Interviewer: What surface does the binder cover? The target is the bacterial nitrogen regulatory protein P-II, and the binder is a 67-residue minibinder.

Target sequence: MRFSLILTICPTDNQQKIVDAAKAEGVTGATLLSATGTGVKEAKTFFGLSLDRPQEAIIMVAERHCVPSVMKAIYDAGDMVQPGNGICFALPLDAVMGLESQLSVLKKKVEKYI

Starting design: EYYVQVSKDYVDFKMEVSKEDENTLRIRIKGKKKKSGKEHALDINISISKKGNDSTIKVEFSASILN

In silico complex, binder last:
């Protein structure tokens, strides 16, 4: 199995909705970190971020075949079509350790749909 | 598609990952703003600070317009 890091930066008010939506699509846990930003003064929003509001960083790991559905769920739950509601992106991971519980659940789901 | 999800104002995304120092990972996302055609960049620094036995993870981002 291959895994990706899914990083989401969003307004603090949206974090719980986003985490709940991601967990429904196969993510078993999320790490929340405060995020601070700086930037150009000319833009009210930048890459979907409002630089004048408190932001949270949400770190998740998901199996690659789940990543599209997880990211869509995050996008929809966070209403990220609207500027200022956040950004979500995924990075492939070369190796992952310590996800034995999530890995077991994902293997069962794949085998069940043969 | 599943690479970057953000408002529809940007296209042509590129992502760069680099190690800024031993404790800091830098992720740069570049995208072209549809209306202006200018390339924008978001830098995300994820760093680990150690204080005795405690470790703190910090996420900082900065926004810039290229060219």
């Amino acid at each position: 199995m291959r895994f990706s890091l899914i990083l989401t930066i969003c307004p603090t008010d949206n974090q719980q909705k986003i985490v709940d939506a991601a967990k429904a699509e196969g993510v078993t846990g999320a790490t929340l970190l405060s995020a601070t930003g700086t930037g150009v003064k000319e833009a009210k929003t930048f890459f979907g971020l409002s630089l004048d509001r408190p932001q949270e960083a949400i770190i998740m790991v998901a199996e690659r075949h789940c990543v599209p559905s997880v990211m869509k769920a995050i996008y929809d739950a966070g209403d990220m079509v609207q500027p200022g509601n956040g950004i979500c992106f995924a990075l492939p991971l070369d190796a992952v350790m310590g996800l034995e519980s999530q890995l077991s659940v994902l293997k069962k789901k794949v085998e069940k749909y043969i | 598609e599943y690479y970057v999800q953000v408002s529809k104002d940007y296209v042509d995304f590129k992502m760069e990952v680099s190690k800024e120092d031993e404790n800091t990972l830098r992720i740069r996302i570049k995208g072209k703003k549809k209306k202006s055609g200018k390339e924008h960049a978001l830098d995300i620094n994820i760093s680990i600070s150690k204080k005795g036995n405690d470790s703190t993870i910090k996420v900082e981002f900065s926004a810039s317009i290229l060219n």

Designer: It covers a largely hydrophobic face, including the target's strand residues Ile87, Phe89 and Leu91 and a loop bearing Phe46 and Phe47. The binder's first and fifth strands pair with target backbone, around Cys88 and Ala90 on one side and Thr36 and Thr38 on the other. Every structure and outcome here is a computed prediction, not a laboratory measurement.

Interviewer: How does I29E, in the binder's third strand, fare?

Designer: The calculation disfavors it. Ile29 rests against the target's Phe47 and Phe89, and with glutamate there is no reliable predicted pose. Burying a charge between aromatic rings is probably too costly. The starting design remains the parent sequence, the one each new design is built on and compared with.

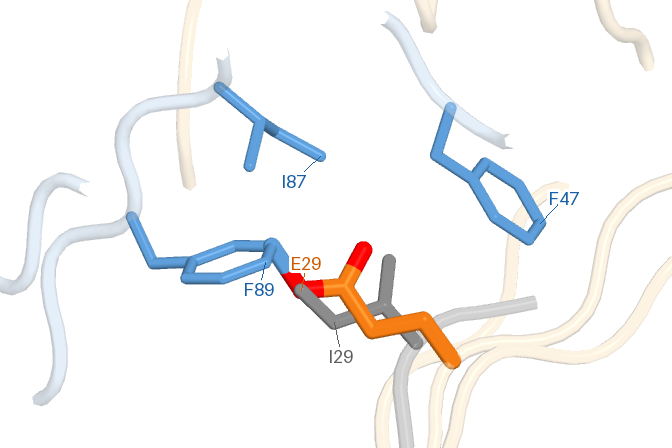
I29E near the target's Phe47, Ile87 and Phe89, with the old side chain gray, the new one orange and target residues blue. Each close-up shows one of several predicted models, with close polar atoms joined by dashes; some don't hold up in repeat predictions, and the text doesn't count them.

Interviewer: What about E60K with S64T, both in the fifth strand?

Designer: The pair is disfavored and dropped. The binder's Glu60 only grazes the target's Thr36, as Ser64 does Val40 and Phe46, yet the variant cannot be placed with confidence. Such light contacts don't explain that, and neither mutation can be blamed individually.

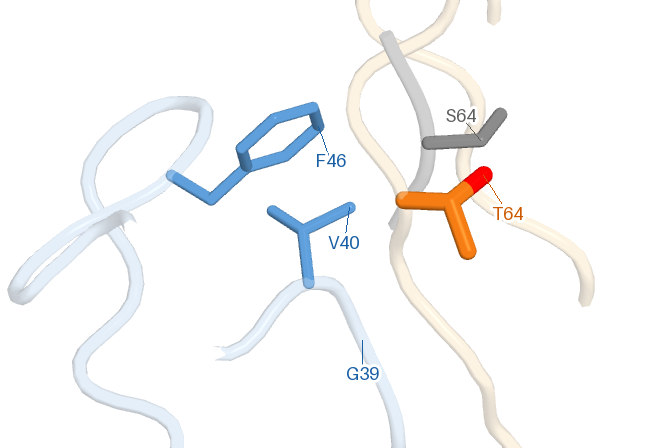
S64T, laid onto the parent's pose, near the target's Gly39, Val40 and Phe46.

Interviewer: And A41F, in the fourth strand?

Designer: The calculation is indifferent, so alanine stays. Both side chains merely brush the target's Phe46 and Phe47. Being near aromatic rings evidently doesn't ensure that an added ring will nest against them.

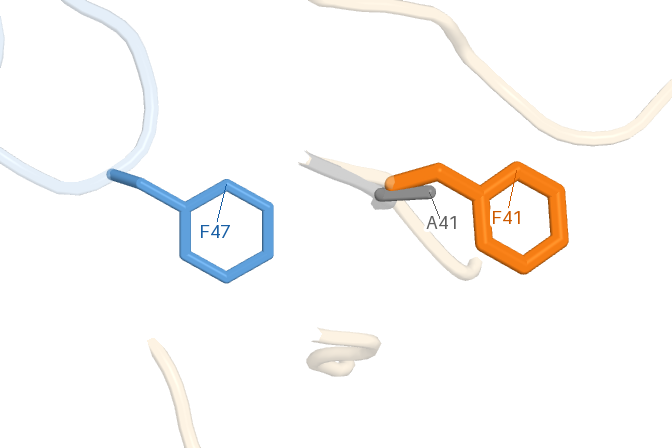
A41F near the target's Phe47.

Interviewer: What does I29F do?

Designer: It comes out about level and isn't kept. Phenylalanine preserves contact with the target's Phe47 and Phe89 and reaches Ile87, while the binder's Val4 loses Ile87 and Gln5 loses some packing. Set beside glutamate, this suggests the site needs hydrophobic character more than one exact shape.

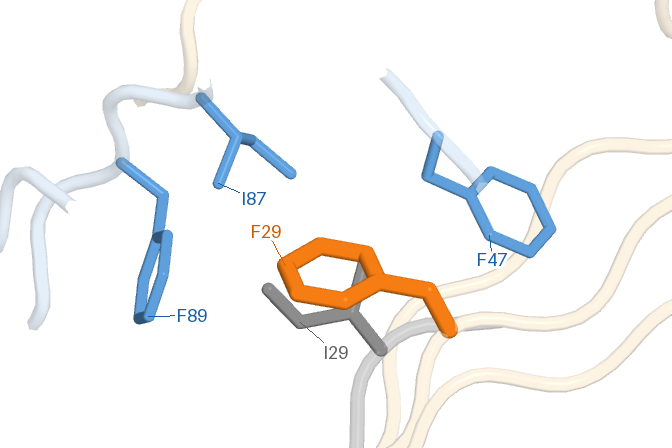
I29F among the target's Phe47, Ile87 and Phe89.

Interviewer: How about Y3F, in the first strand?

Designer: Neither favored nor disfavored, so tyrosine remains. The backbone hydrogen bond to the target's Ala90 survives, and the ring gains contact with Met71 and Ala90, while the binder's Ile44 loses the target's Leu7. The hydroxyl seems dispensable.

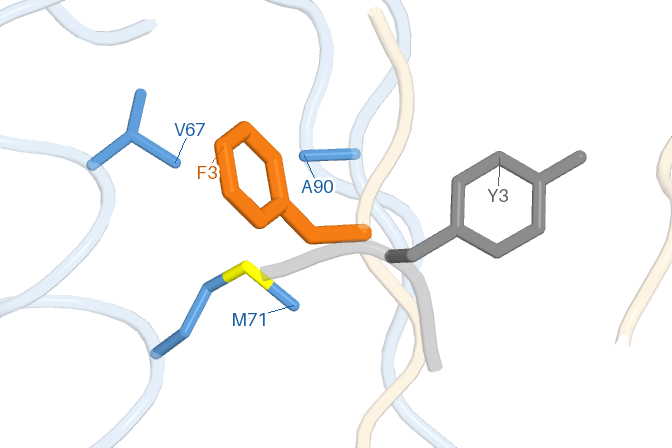
Y3F beside the target's Val67, Met71 and Ala90.

Interviewer: And K30G, in the third strand?

Designer: The calculation sees little difference, and the parent sequence stands. Lysine and glycine alike hardly reach the target's Phe47, so this side chain appears to contribute little to the interface.

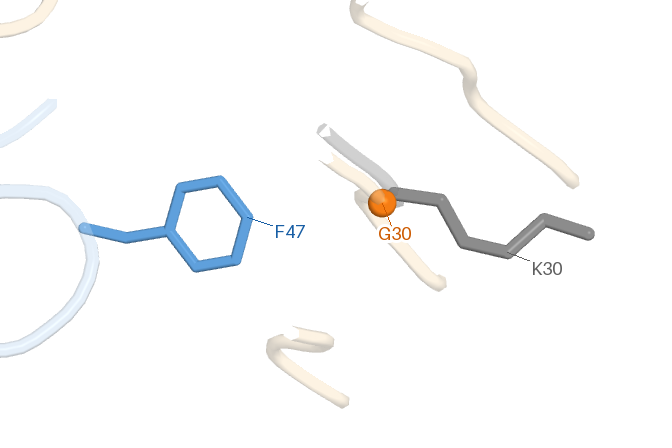
K30G near the target's Phe47.

Interviewer: What happens with Q5H and V6N, where the first strand runs into a loop?

Designer: Together they make no real difference and are set aside. Histidine keeps Gln5's contacts with the target's Met71 and Tyr75 but loses Cys88, backbone hydrogen bond included. Asparagine gives up Val6's hold on Phe47 and Ile87 and just skims Tyr75. The contacts don't explain why these losses are tolerated.

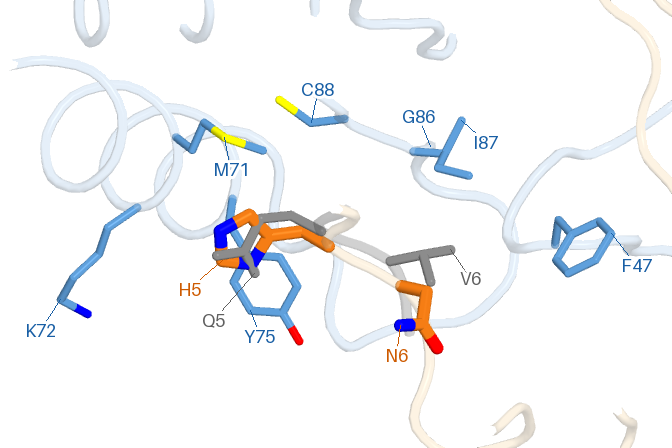
Q5H and V6N with the target's Phe47, Met71, Tyr75, Ile87 and Cys88.

Interviewer: And Q5M on its own?

Designer: That is favored by the calculation and joins the parent sequence. Methionine retains the backbone bond to the target's Cys88 and lies along a helix, against Met71, Tyr75 and now Lys72. A flexible nonpolar chain plausibly suits that surface better than an amide. The binder's Val6 also gains a backbone hydrogen bond to Tyr75, and its Lys19 reaches Leu99, though its Ile44 loses Leu7 and Ile9.

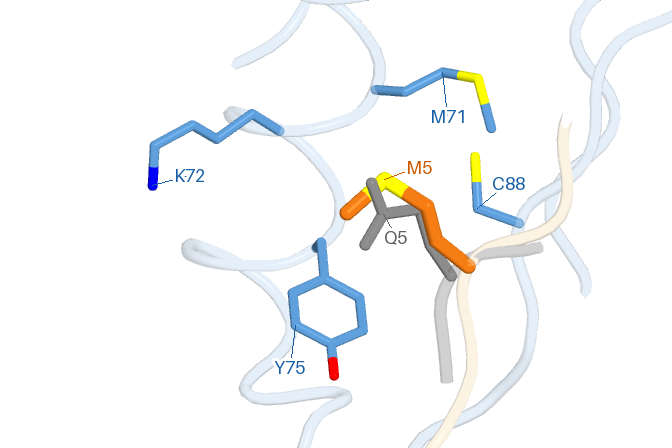
Q5M with the target's Met71, Lys72, Tyr75 and Cys88.

Interviewer: What comes of I48V, in the fourth strand?

Designer: It is disfavored, so isoleucine stays. Ile48 leans on the target's helical Gln102 and Val105, whereas valine, one carbon shorter, makes no lasting contact. The binder's Tyr2 and Lys19 lose packing too. In this sequence, the extra reach seems to help secure the edge of the interface.

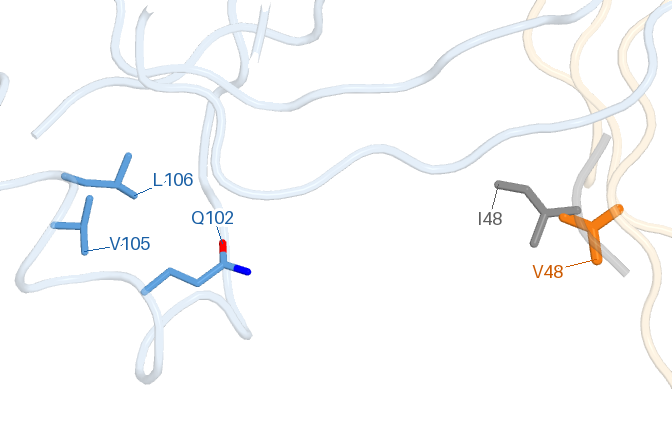
I48V near the target's Gln102, Val105 and Leu106.

Interviewer: How do K30I and A63P, in the third and fifth strands, do together?

Designer: The calculation favors them, and both are carried forward. Ile30, like lysine, scarcely meets the target's Phe47. Pro63 keeps alanine's contact with Phe46 but loses the backbone bond to Thr38, as fits a residue with no amide hydrogen. The binder's Ser62 now bonds to Thr38, its Lys8 pairs with the backbone of Val81, and its Leu25 meets Val96. Neither mutation can be given the credit alone.

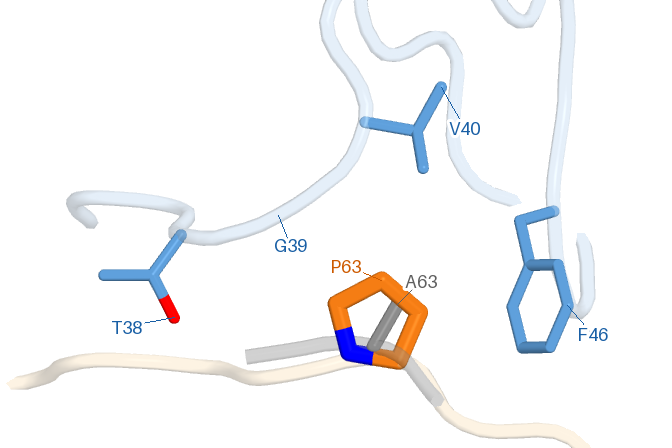
A63P beside the target's Thr38, Gly39, Val40 and Phe46.

Interviewer: What about V6T, in the loop after the first strand?

Designer: It is strongly disfavored and discarded. Threonine keeps the target's Ile87 and the bond to Tyr75, but trades packing against Phe47 for hydrogen bonds to the backbone of Phe47 and Gly86. The binder's Val17 also loses Leu91. The new bonds may not repay burying a hydroxyl, although asparagine was tolerated alongside Q5H, so polarity alone is an incomplete explanation.

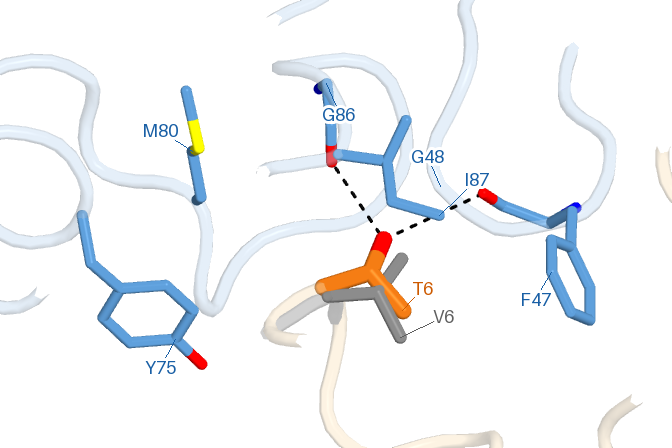
V6T with the target's Phe47, Tyr75, Gly86 and Ile87.

Interviewer: And K32I, in the third strand?

Designer: The prediction is essentially unchanged, and lysine is retained. Neither residue keeps in contact with the target, so the added hydrophobic surface has no partner there.

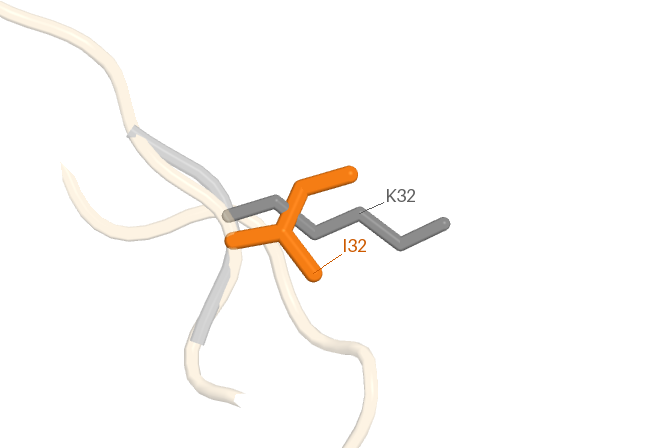
K32I, with no target residue close enough to be drawn.

Interviewer: How does M15L, in the second strand, turn out?

Designer: The calculation disfavors it heavily, so methionine stays. Met15 sits against the target's Phe89, while leucine contacts Leu91 instead. The binder's Lys8, Lys19 and Leu25 lose their links to Val81, Gly98 and Val96, respectively. Leucine's branching may fit poorly where an unbranched chain can bend, shifting the surrounding interface.

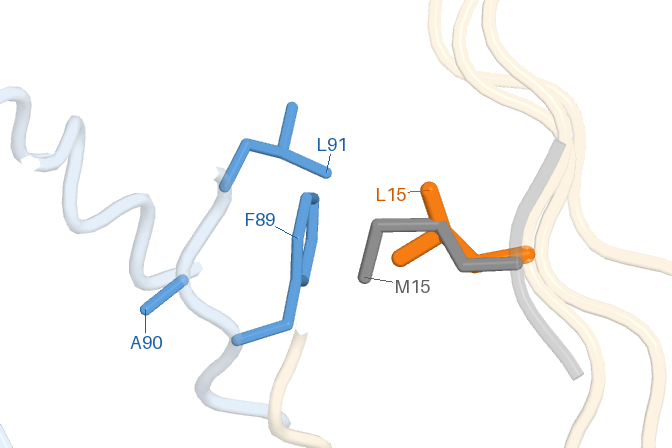
M15L beside the target's Phe89, Ala90 and Leu91.

Interviewer: And I44V, in the fourth strand?

Designer: This one is favored and enters the parent sequence. Ile44 touches the target's Phe89, and valine touches both Phe89 and Ile9. The binder's Ile27 also gains Leu91, and its Ile29 gains Ile87. Trimming one carbon probably lets the sheet settle closer to the target.

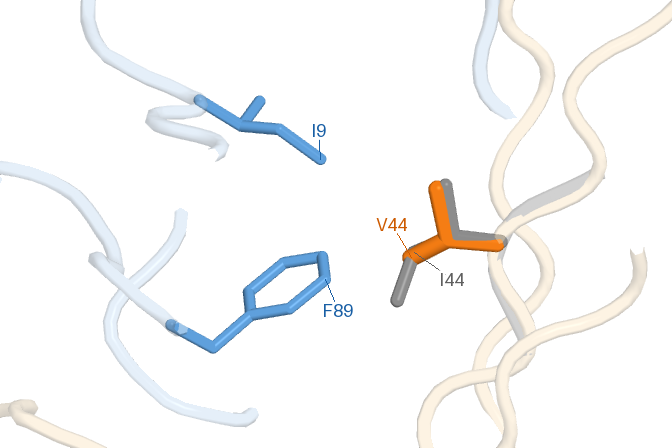
I44V with the target's Ile9 and Phe89.

Interviewer: On that sequence, what do V6T and I48V do together?

Designer: They are strongly disfavored, and neither is kept. Thr6 again swaps packing against the target's Phe47 for hydrogen bonds, and Val48 lets go of Gln102 and Val105. The binder's Glu1 loses its salt bridge to Arg64, and its Tyr2 loses Leu91 and Pro92. Both local changes echo the single mutations, but this design can't apportion the cost.

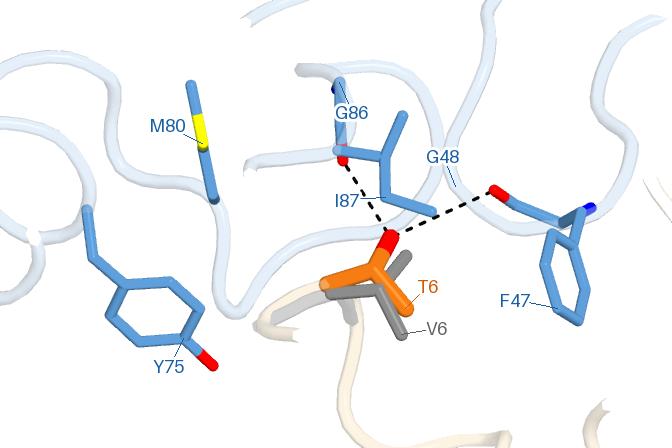
V6T with the target's Phe47, Gly48, Tyr75, Gly86 and Ile87.

Interviewer: What about I48V with E60S?

Designer: The calculation rates that about even, so the parent sequence holds. This time Val48 keeps the target's Gln102 and Val105, and Ser60 settles against Thr36, which glutamate only brushes. Valine can therefore reach the helix in some settings. Whether serine compensates or the earlier mutations help is unresolved.

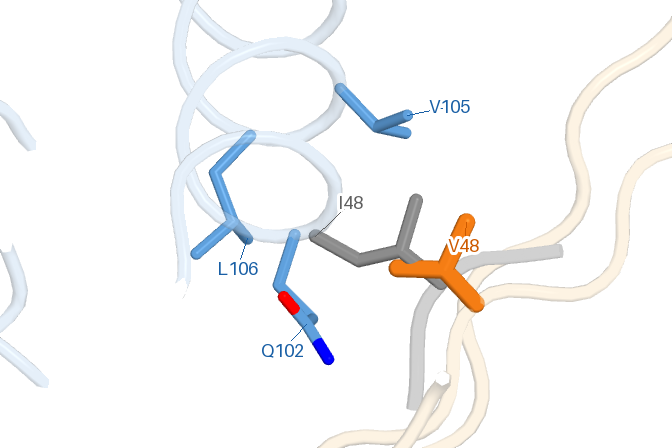
I48V near the target's Gln102, Val105 and Leu106.

Interviewer: And V6T alone, now that Val44 is present?

Designer: Again it is strongly disfavored, and valine stays. Threonine forms the same bonds to the target's Phe47 and Gly86 and loses the same packing on the Phe47 side chain's patch. The binder's Glu1, Lys19 and Glu22 lose Arg64, Leu99 and Gln102, respectively. So this mutation incurs a large penalty without I48V.

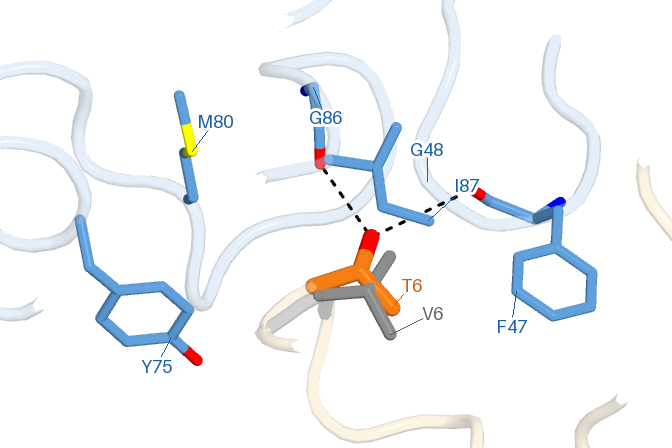
V6T with the target's Phe47, Tyr75, Met80, Gly86 and Ile87.

Interviewer: Which design is best overall?

Designer: The one carrying Q5M, K30I, I44V and A63P. The calculation favors it greatly over the starting design and models its interface with confidence.

Final design: EYYVMVSKDYVDFKMEVSKEDENTLRIRIIGKKKKSGKEHALDVNISISKKGNDSTIKVEFSPSILN

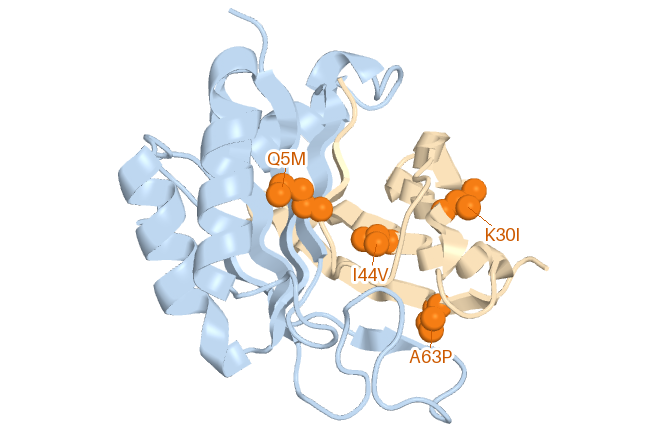
The final complex, with the target pale blue, the binder pale orange and side chains that differ from the start as orange spheres.

Interviewer: So what does this target want from a binder?

Designer: The predictions favor a closely fitted hydrophobic center between paired strands. The binder's Tyr3 and Met5 make backbone bonds to the target's Ala90 and Cys88, and its Val59 and Phe61 pair with the stretch from Thr36 to Thr38.

Between them, the target's Phe47, Ile87 and Phe89 suit nonpolar partners: valine at binder position 6, flexible methionine at 15, isoleucine or phenylalanine at 29, and compact valine at 44. Methionine at 5 suits the helix bearing Met71 and Tyr75, and isoleucine at 48 is the steadier choice against Gln102 and Val105. Ile30 and Pro63 are favored as a pair.

The predictions argue against glutamate at 29, threonine at 6, leucine at 15, and E60K combined with S64T. Added hydrophobic surface at 32 or 41 brings no predicted gain, and new hydrogen bonds need not make up for lost packing.